The target is an HPt domain-containing protein from Brevundimonas sp. Root1279, possibly just one domain of it. The site is a helical surface mixing nonpolar side chains with charged and polar ones.

Target sequence: MEAFRARFRERCAVDLVALESLWRDGVRSGDDLRVLAHGLAGSGGTFGFPAVSKAAALVDDALTDGRQPSDADMIALLSVLRETIS

Starting binder, a nanobody: QVQLVESGGGLVQAGGSLRLSCAASGSISSIYVMGWYRQAPGKERELVAAISSRGGTTYYADSVKGRFTISRDNAKNTVYLQMNSLKPEDTAVYYCAAGNIKPEFLYWGQGTQVTVSS

Here is the predicted structure of the unmutated complex.
């Protein structure tokens, strides 16, 4: 249980660094963003971080539908990730 | 193809400092994150620090926060880990890693030993 949560938090840290880099570079859609969001949406709840799954799912749903995620949804995902790894 | 070459490991007394370097070469344009992991004997490998490819965003594990600093020299494609106030519990093999997004997994260096004597 602790080991799974620790490994998930490490994944969140790496994904946050990647997502912030994409965000800073102006990337607002595309496969790189979708893959990160999809993975977090699918696994956050399993490891006891449902807020991560919920925020990531909004971004993933938009990208899967071929839409750009809203800035608010992206900012919320980044914020939840920062809370999770702190 | 990304190659990572680590340097700077060694033996140091508790309270001392070391600086690790990791030079990246090859197809580096697709790398979004670089970082350092460590693995002590009998323990699982753990993330120590990470930095974005452009150098603007960093992460530190709680156990090293305030003592270790990750930085990047974009001109040299080199990431550094400055390790200050070293403790015996920092003893481990330190691995440089570079992260990409699926289907490409993290690339890993060969590791460099850091030993902190009490």
């Amino acid at each position: 249980m602790e080991a799974f949560r620790a490994r998930f938090r490490e994944r969140c840290a790496v994904d946050l660094v990647a997502l912030e880099s994409l965000w800073r570079d102006g990337v607002r859609s595309g496969d790189d963003l979708r893959v990160l969001a999809h993975g977090l949406a699918g696994s956050g709840g399993t490891f006891g971080f449902p807020a991560v799954s919920k925020a990531a799912a909004l971004v993933d749903d938009a990208l899967t539908d071929g839409r750009q995620p809203s800035d608010a949804d992206m900012i919320a995902l980044l914020s939840v990730l920062r809370e999770t790894i702190s | 193809q990304v190659q990572l070459v680590e340097s700077g490991g060694g033996l140091v007394q508790a309270g001392g400092s070391l600086r690790l370097s990791c030079a990246a070469s090859g197809s580096i344009s697709s790398i979004y994150v670089m970082g350092w992991y460590r693995q002590a004997p009998g323990k699982e490998r753990e993330l120590v620090a990470a930095i974005s490819s452009r150098g603007g965003t960093t992460y530190y594990a709680d156990s090293v926060k305030g003592r270790f600093t990750i930085s990047r020299d974009n001109a040299k494609n080199t990431v550094y880990l400055q390790m200050n106030s070293l403790k015996p519990e920092d003893t481990a093999v330190y691995y440089c890693a570079a992260g990409n997004i699926k289907p490409e997994f993290l690339y890993w260096g060969q590791g460099t030993q850091v030993t902190v004597s009490s």

Numbering runs sequentially along each chain and follows no antibody scheme. All structures and binding effects here are computed, and none has been tested experimentally. Every swap is made in the binder, on the best version so far, called the working design.

## Mutant 1: Y59E and I101M

Q: Tyr59 in CDR2 rests against target Ala13 and Ile85, and Ile101 in CDR3 against target Asp32, Val35 and Leu36. Consider Y59E with I101M. Does the pair raise, lower or preserve predicted binding?

A: It lowers it sharply and is dropped. No reliable bound arrangement emerges. Placing a charge beside nonpolar residues may be costly, but neither swap can be blamed alone.

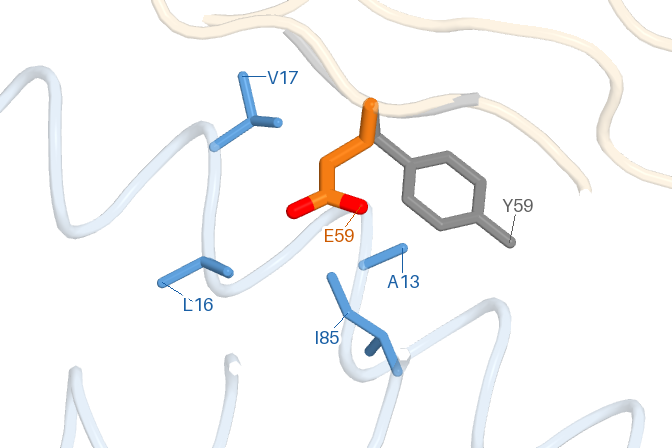
Y59E overlaid on the earlier pose near target Ala13 and Ile85, with the old side chain gray, the new orange and target residues blue. Dashes in these pictures mark polar contacts in a single prediction; a bond that most other predictions lack is treated as absent in the text.

## Mutant 2: I101R

Q: Binder Ile101 meets target Asp32, Val35 and Leu36. Is the I101R mutant predicted to bind less well than the working design?

A: No, about as well. Arginine forms a salt bridge with Asp32 but leaves Val35 and Leu36, probably an even trade. Isoleucine stays.

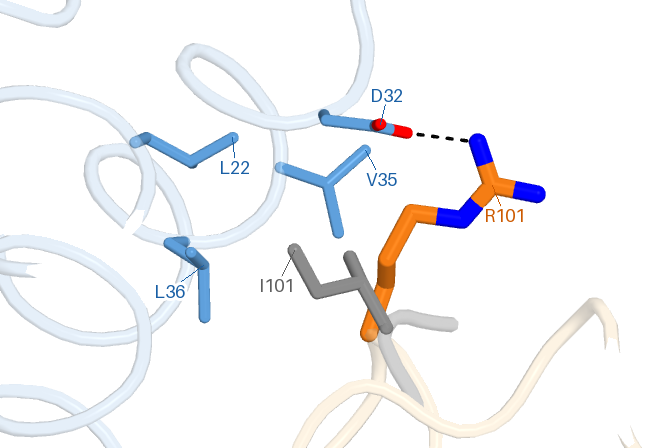
I101R beside target Asp32, Val35 and Leu36.

## Mutant 3: E104Y and F105T

Q: Glu104 and Phe105 in CDR3 have no lasting contact with the target. What is your call on E104Y with F105T: keep, cut or indifferent?

A: Keep; predicted binding improves, and both join the working design. The binder repositions, and its Tyr104 lies against target Arg11, Asp15, Leu36 and Gly39, hydrogen bonding to Asp15. Framework Tyr37 replaces Leu47 in contact with target Glu10. Binder Thr105 finds no steady partner, so the new tyrosine is the likelier contributor, though the swaps are not separated here.

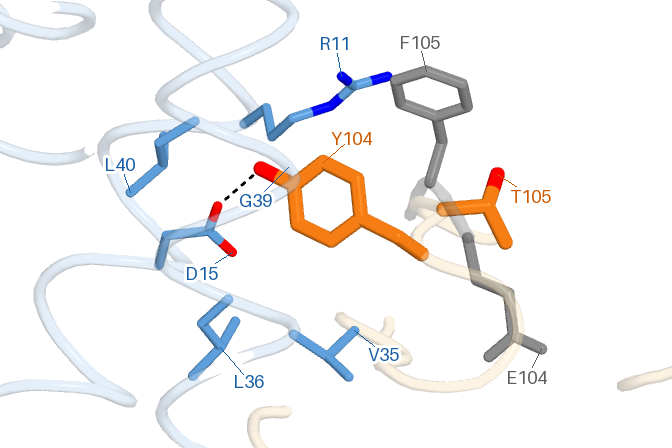
E104Y and F105T near target Arg11, Asp15 and Leu36, with the old binder overlaid on the new pose.

## Mutant 4: I51R

Q: Ile51 in CDR2 only grazes target Val17. True or false: I51R changes predicted binding very little.

A: True. Arginine makes no persistent contact, which suggests this side chain contributes little to the interface. The swap is not kept.

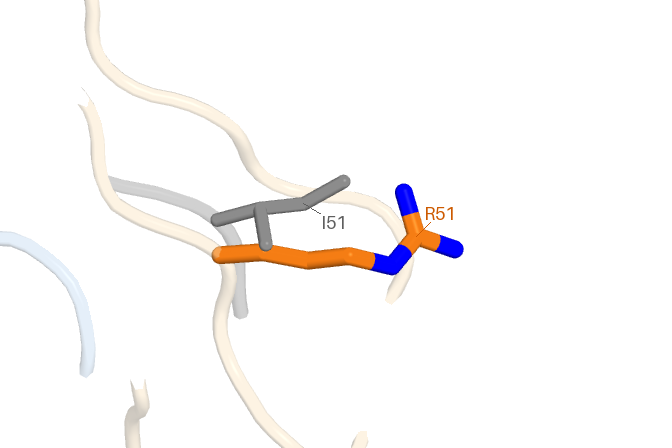
I51R, with no target residue close enough to draw.

## Mutant 5: G56M

Q: The backbone of Gly56 in CDR2 hydrogen bonds to target Arg24. Is G56M expected to make a better binder?

A: No, it is much the same, and glycine stays. Methionine brushes Arg24 without that bond, so the bond seems dispensable.

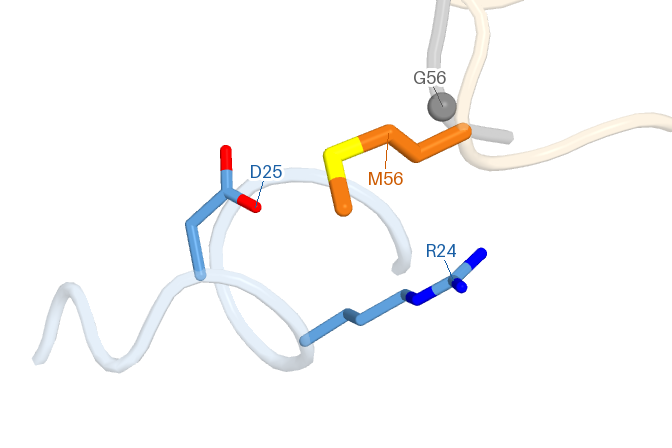
G56M beside target Arg24 and Asp25.

## Mutant 6: T57S

Q: Thr57 in CDR2 leans on target Ser21. With T57S, would the modeled complex be more or less stable?

A: About equally stable. Serine retains a hydroxyl and hydrogen bonds to target Ser21 and Arg24, perhaps gaining little over bonds to water. Threonine stays.

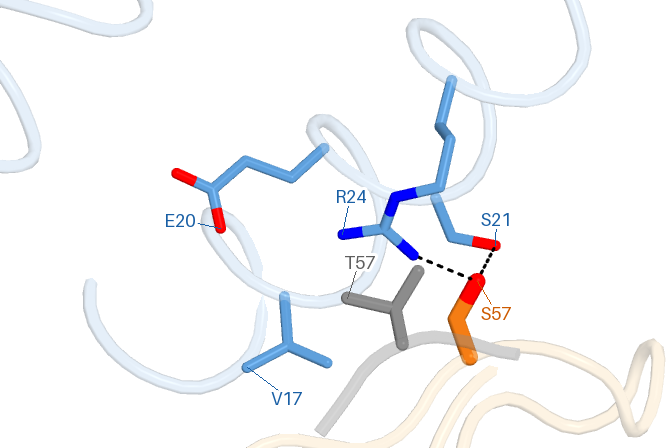
T57S beside target Ser21 and Arg24.

## Mutant 7: S52F and Y104F

Q: Ser52 in CDR2 skims target Val17 and Ser21, while binder Tyr104 bonds to target Asp15. Consider S52F with Y104F. Is predicted binding raised, lowered or preserved?

A: Greatly lowered, so both are dropped. The binder shifts, its Phe52 reaching target Ala18 and Leu36 and its Phe104 leaving Asp15. Added bulk and the missing hydroxyl may both contribute.

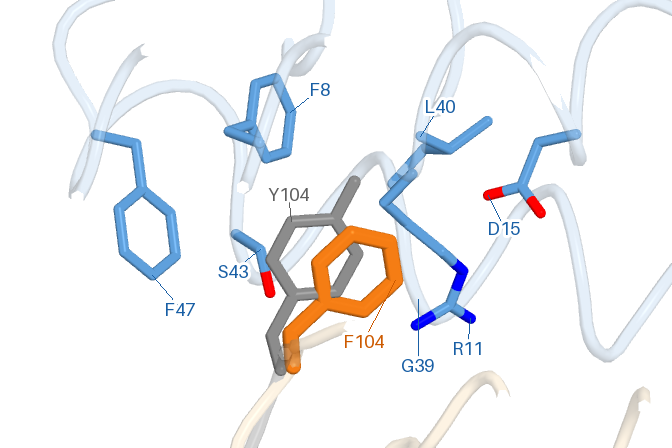
Y104F near target Phe8, Arg11 and Asp15, with the old binder overlaid on the new pose.

## Mutant 8: A50F and Y104D

Q: Ala50 in CDR2 sits against target Val17, and binder Tyr104 spans target Arg11, Asp15, Leu36 and Gly39. Is the mutant with A50F and Y104D predicted to bind less well?

A: Yes, far less well, and it is discarded. In an altered pose, binder Phe50 only grazes target Val14 and Val17, and binder Asp104 hardly reaches Arg11. Crowding at one position, a lost ring at the other, or both could be responsible.

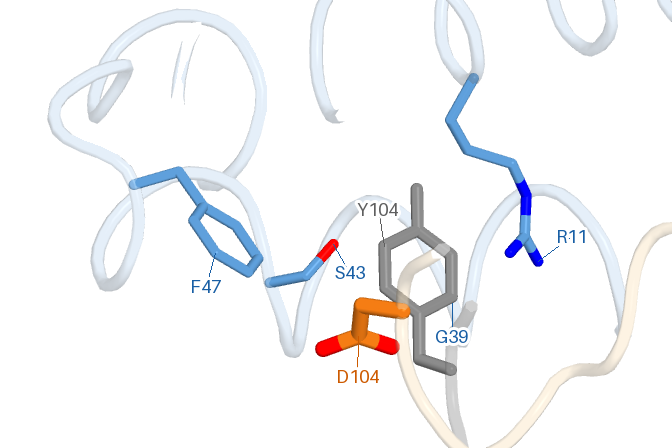
Y104D near target Arg11 and Gly39, with the old binder overlaid on the new pose.

## Mutant 9: Y104F

Q: Binder Tyr104 hydrogen bonds to target Asp15. Make a call on Y104F alone: keep, cut or indifferent?

A: Cut; predicted binding worsens. The ring now meets target Arg11, Gly39, Leu40 and Ser43, losing Asp15 and Leu36. Only the hydroxyl is removed, so its bond probably helps position the ring.

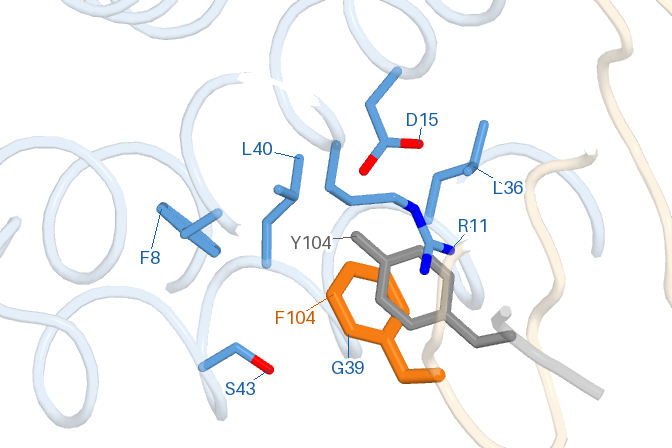
Y104F among target Arg11, Asp15, Gly39 and Leu40.

## Mutant 10: S52G

Q: Binder Ser52 lightly touches target Val17 and Ser21. True or false: S52G leaves predicted binding nearly unchanged.

A: False; it deteriorates, and serine stays. Glycine makes the same faint contacts, so these do not explain the loss. A looser loop might, since contacts rearrange elsewhere.

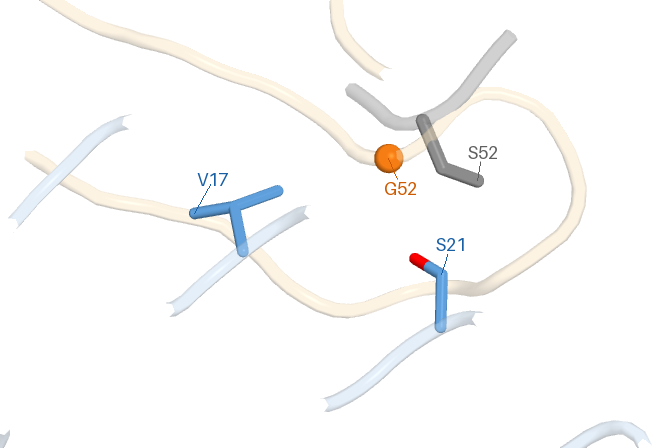
S52G beside target Val17 and Ser21.

## Mutant 11: V33Q

Q: Val33 in CDR1 nestles against target Val14 and Val17. Does V33Q make a better binder in the model?

A: No, a much worse one, so valine stays. Glutamine only skims target Val14 and Ala18, the binder moves, and framework Tyr37 and Arg45 lose their bonds to target Glu10. A longer, polar side chain probably fits this nonpolar patch poorly.

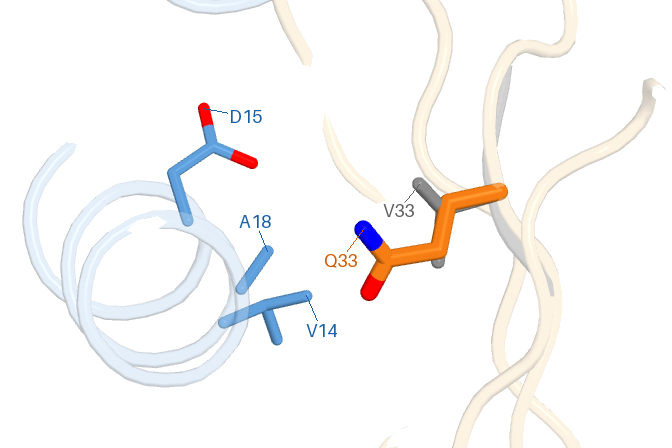
V33Q near target Val14 and Ala18, with the old binder overlaid on the new pose.

## Mutant 12: R54Y

Q: Arg54 in CDR2 makes glancing contact with target Leu22 and Asp25. If R54Y goes in, is the modeled complex more or less stable?

A: More stable, and the swap joins the working design. Tyrosine settles against target Ala18, Leu22 and Asp32. Its ring plausibly covers this partly nonpolar patch better, even though binder Lys102 loses its salt bridge to target Asp31.

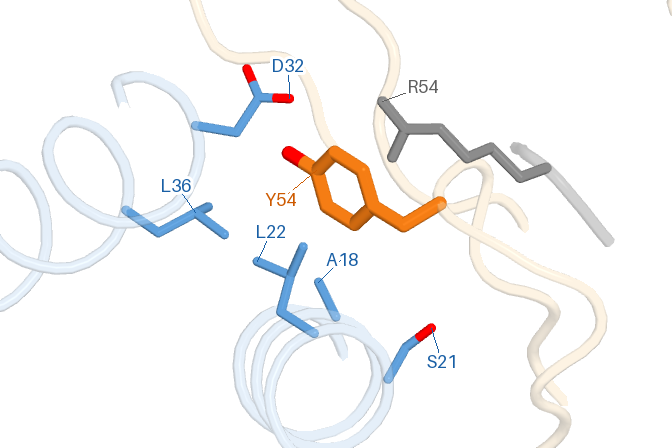
R54Y near target Ala18, Leu22 and Asp32, with the old binder overlaid on the new pose.

## Mutant 13: G55N

Q: Gly55 in CDR2 scarcely reaches target Ser21 and Asp25. Consider G55N. Does it raise, lower or preserve predicted binding?

A: It raises it greatly and is carried forward. Asparagine hydrogen bonds to Asp25 and the backbone of Ser21, while binder Tyr54 gains a bond to target Asp32. The short amide likely fastens the loop to the helix.

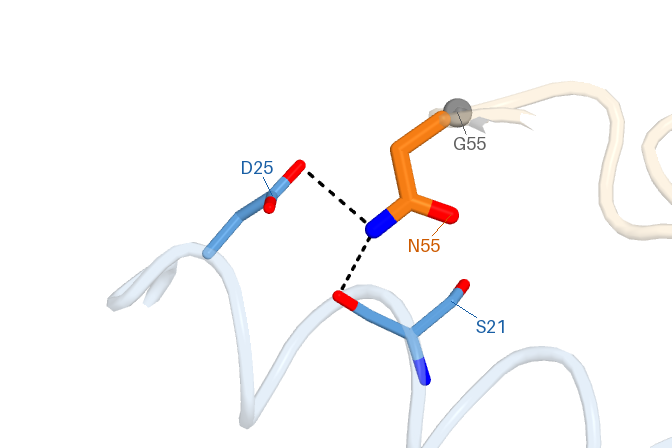
G55N beside target Ser21 and Asp25.

## Mutant 14: Y54K and N55Q

Q: Binder Tyr54 covers target Ala18, Leu22 and Asp32, and binder Asn55 bonds to target Ser21 and Asp25. With Y54K and N55Q, is the mutant expected to bind less well?

A: Yes, much less well, and neither is kept. Lysine forms a salt bridge with Asp32 but gives up the ring's nonpolar contacts. Glutamine touches Asp25 without either hydrogen bond, perhaps because it is too long. Either loss could matter.

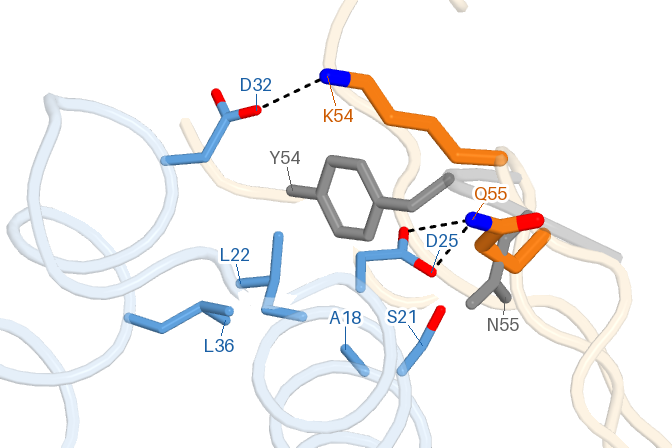
Y54K and N55Q near target Ser21, Asp25 and Asp32.

## Mutant 15: G99A and L106I

Q: In CDR3, Gly99 grazes target Arg11, and Leu106 rests on target Arg11 and Val14. Your call on G99A with L106I: keep, cut or indifferent?

A: Indifferent; predicted binding is flat, and the working design stands. Alanine reaches Val14 and isoleucine keeps leucine's partners, but hydrogen bonds lost elsewhere may offset any gain.

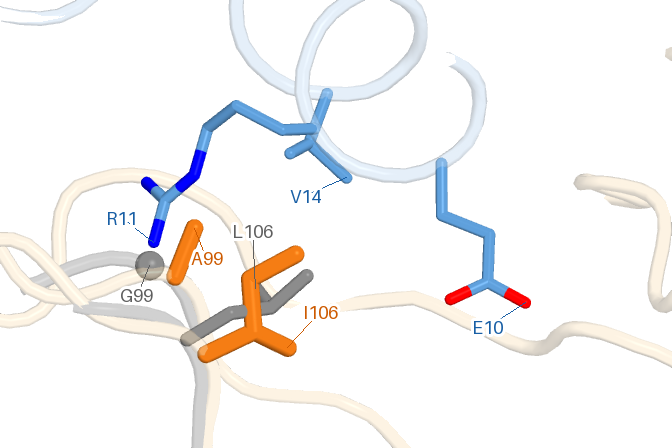
G99A and L106I near target Arg11 and Val14.

## Mutant 16: Y54R and Y104E

Q: Binder Tyr54 bonds to target Asp32, and binder Tyr104 to target Arg11 and Asp15, each also covering nonpolar residues. True or false: Y54R with Y104E changes predicted binding very little.

A: True, though neither is adopted. Arginine meets target Ser21 and Leu22 and forms a salt bridge with target Asp25, while glutamate bonds to Arg11 through its own backbone. The salt bridge may compensate in part, but the contacts do not fully explain why losing both rings is tolerated.

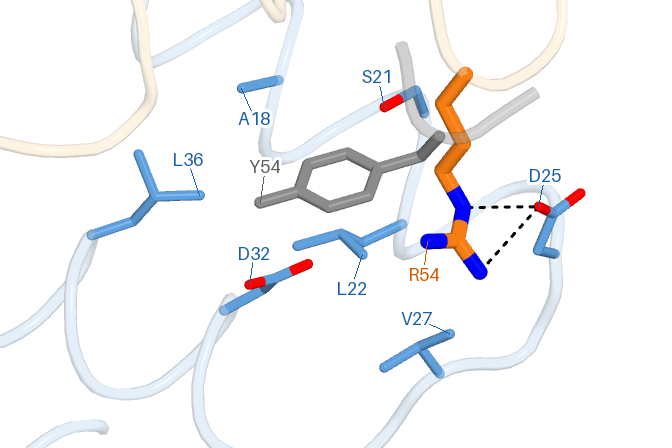
Y54R near target Ser21, Leu22 and Asp25.

## Mutant 17: N55S

Q: Binder Asn55 bonds to target Asp25 and the backbone of target Ser21. Is N55S predicted to make a better binder?

A: No, a worse one, so asparagine stays. Serine bonds to Ser21 but loses Asp25, probably being too short to bridge them.

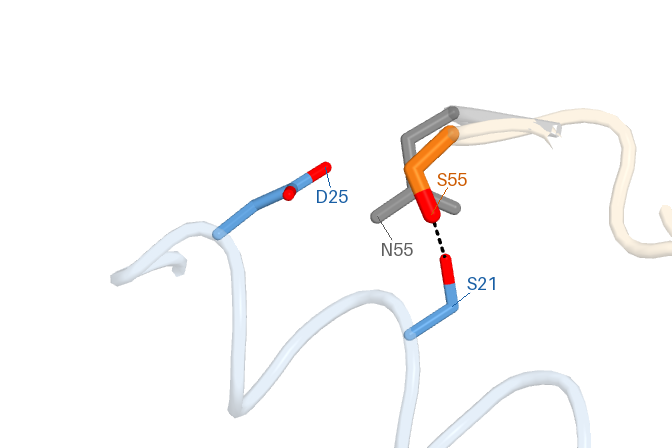
N55S beside target Ser21 and Asp25.

## What the target wants

The best design overall is mutant 13, carrying R54Y, G55N, E104Y and F105T. It is predicted to bind far better than the start, with a confidently modeled interface.

Final sequence: QVQLVESGGGLVQAGGSLRLSCAASGSISSIYVMGWYRQAPGKERELVAAISSYNGTTYYADSVKGRFTISRDNAKNTVYLQMNSLKPEDTAVYYCAAGNIKPYTLYWGQGTQVTVSS

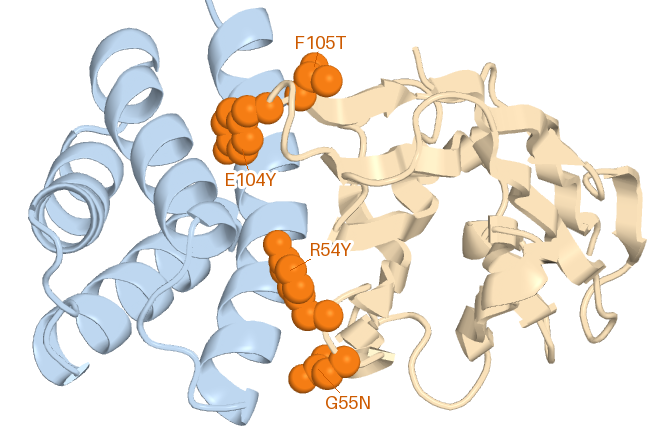
The final complex, with the target pale blue, the binder pale orange and side chains that differ from the start as orange spheres.

In CDR2, the predictions favor asparagine at binder position 55, bridging target Ser21 and Asp25, and tyrosine at 54, covering target Ala18 and Leu22 and bonding to Asp32. In CDR3, they favor tyrosine at 104, whose hydroxyl reaches target Asp15. The tyrosines are not indispensable: with Asn55 present, the binder fares about as well with Arg54 and Glu104 together.

The models also favor keeping compact, nonpolar binder Val33 against target Val14 and Val17, and serine at binder position 52. Framework Tyr37 and Arg45 extend the interface to target Glu10. The swaps at binder positions 51, 56 and 57, I101R, and G99A with L106I make little predicted difference.

The predictions argue against glutamine at binder position 33, glycine at 52, serine at 55 and phenylalanine at 104. Bulky rings at 50 or 52, glutamate at 59, lysine at 54 and glutamine at 55 also deserve caution, though each is seen only alongside another swap.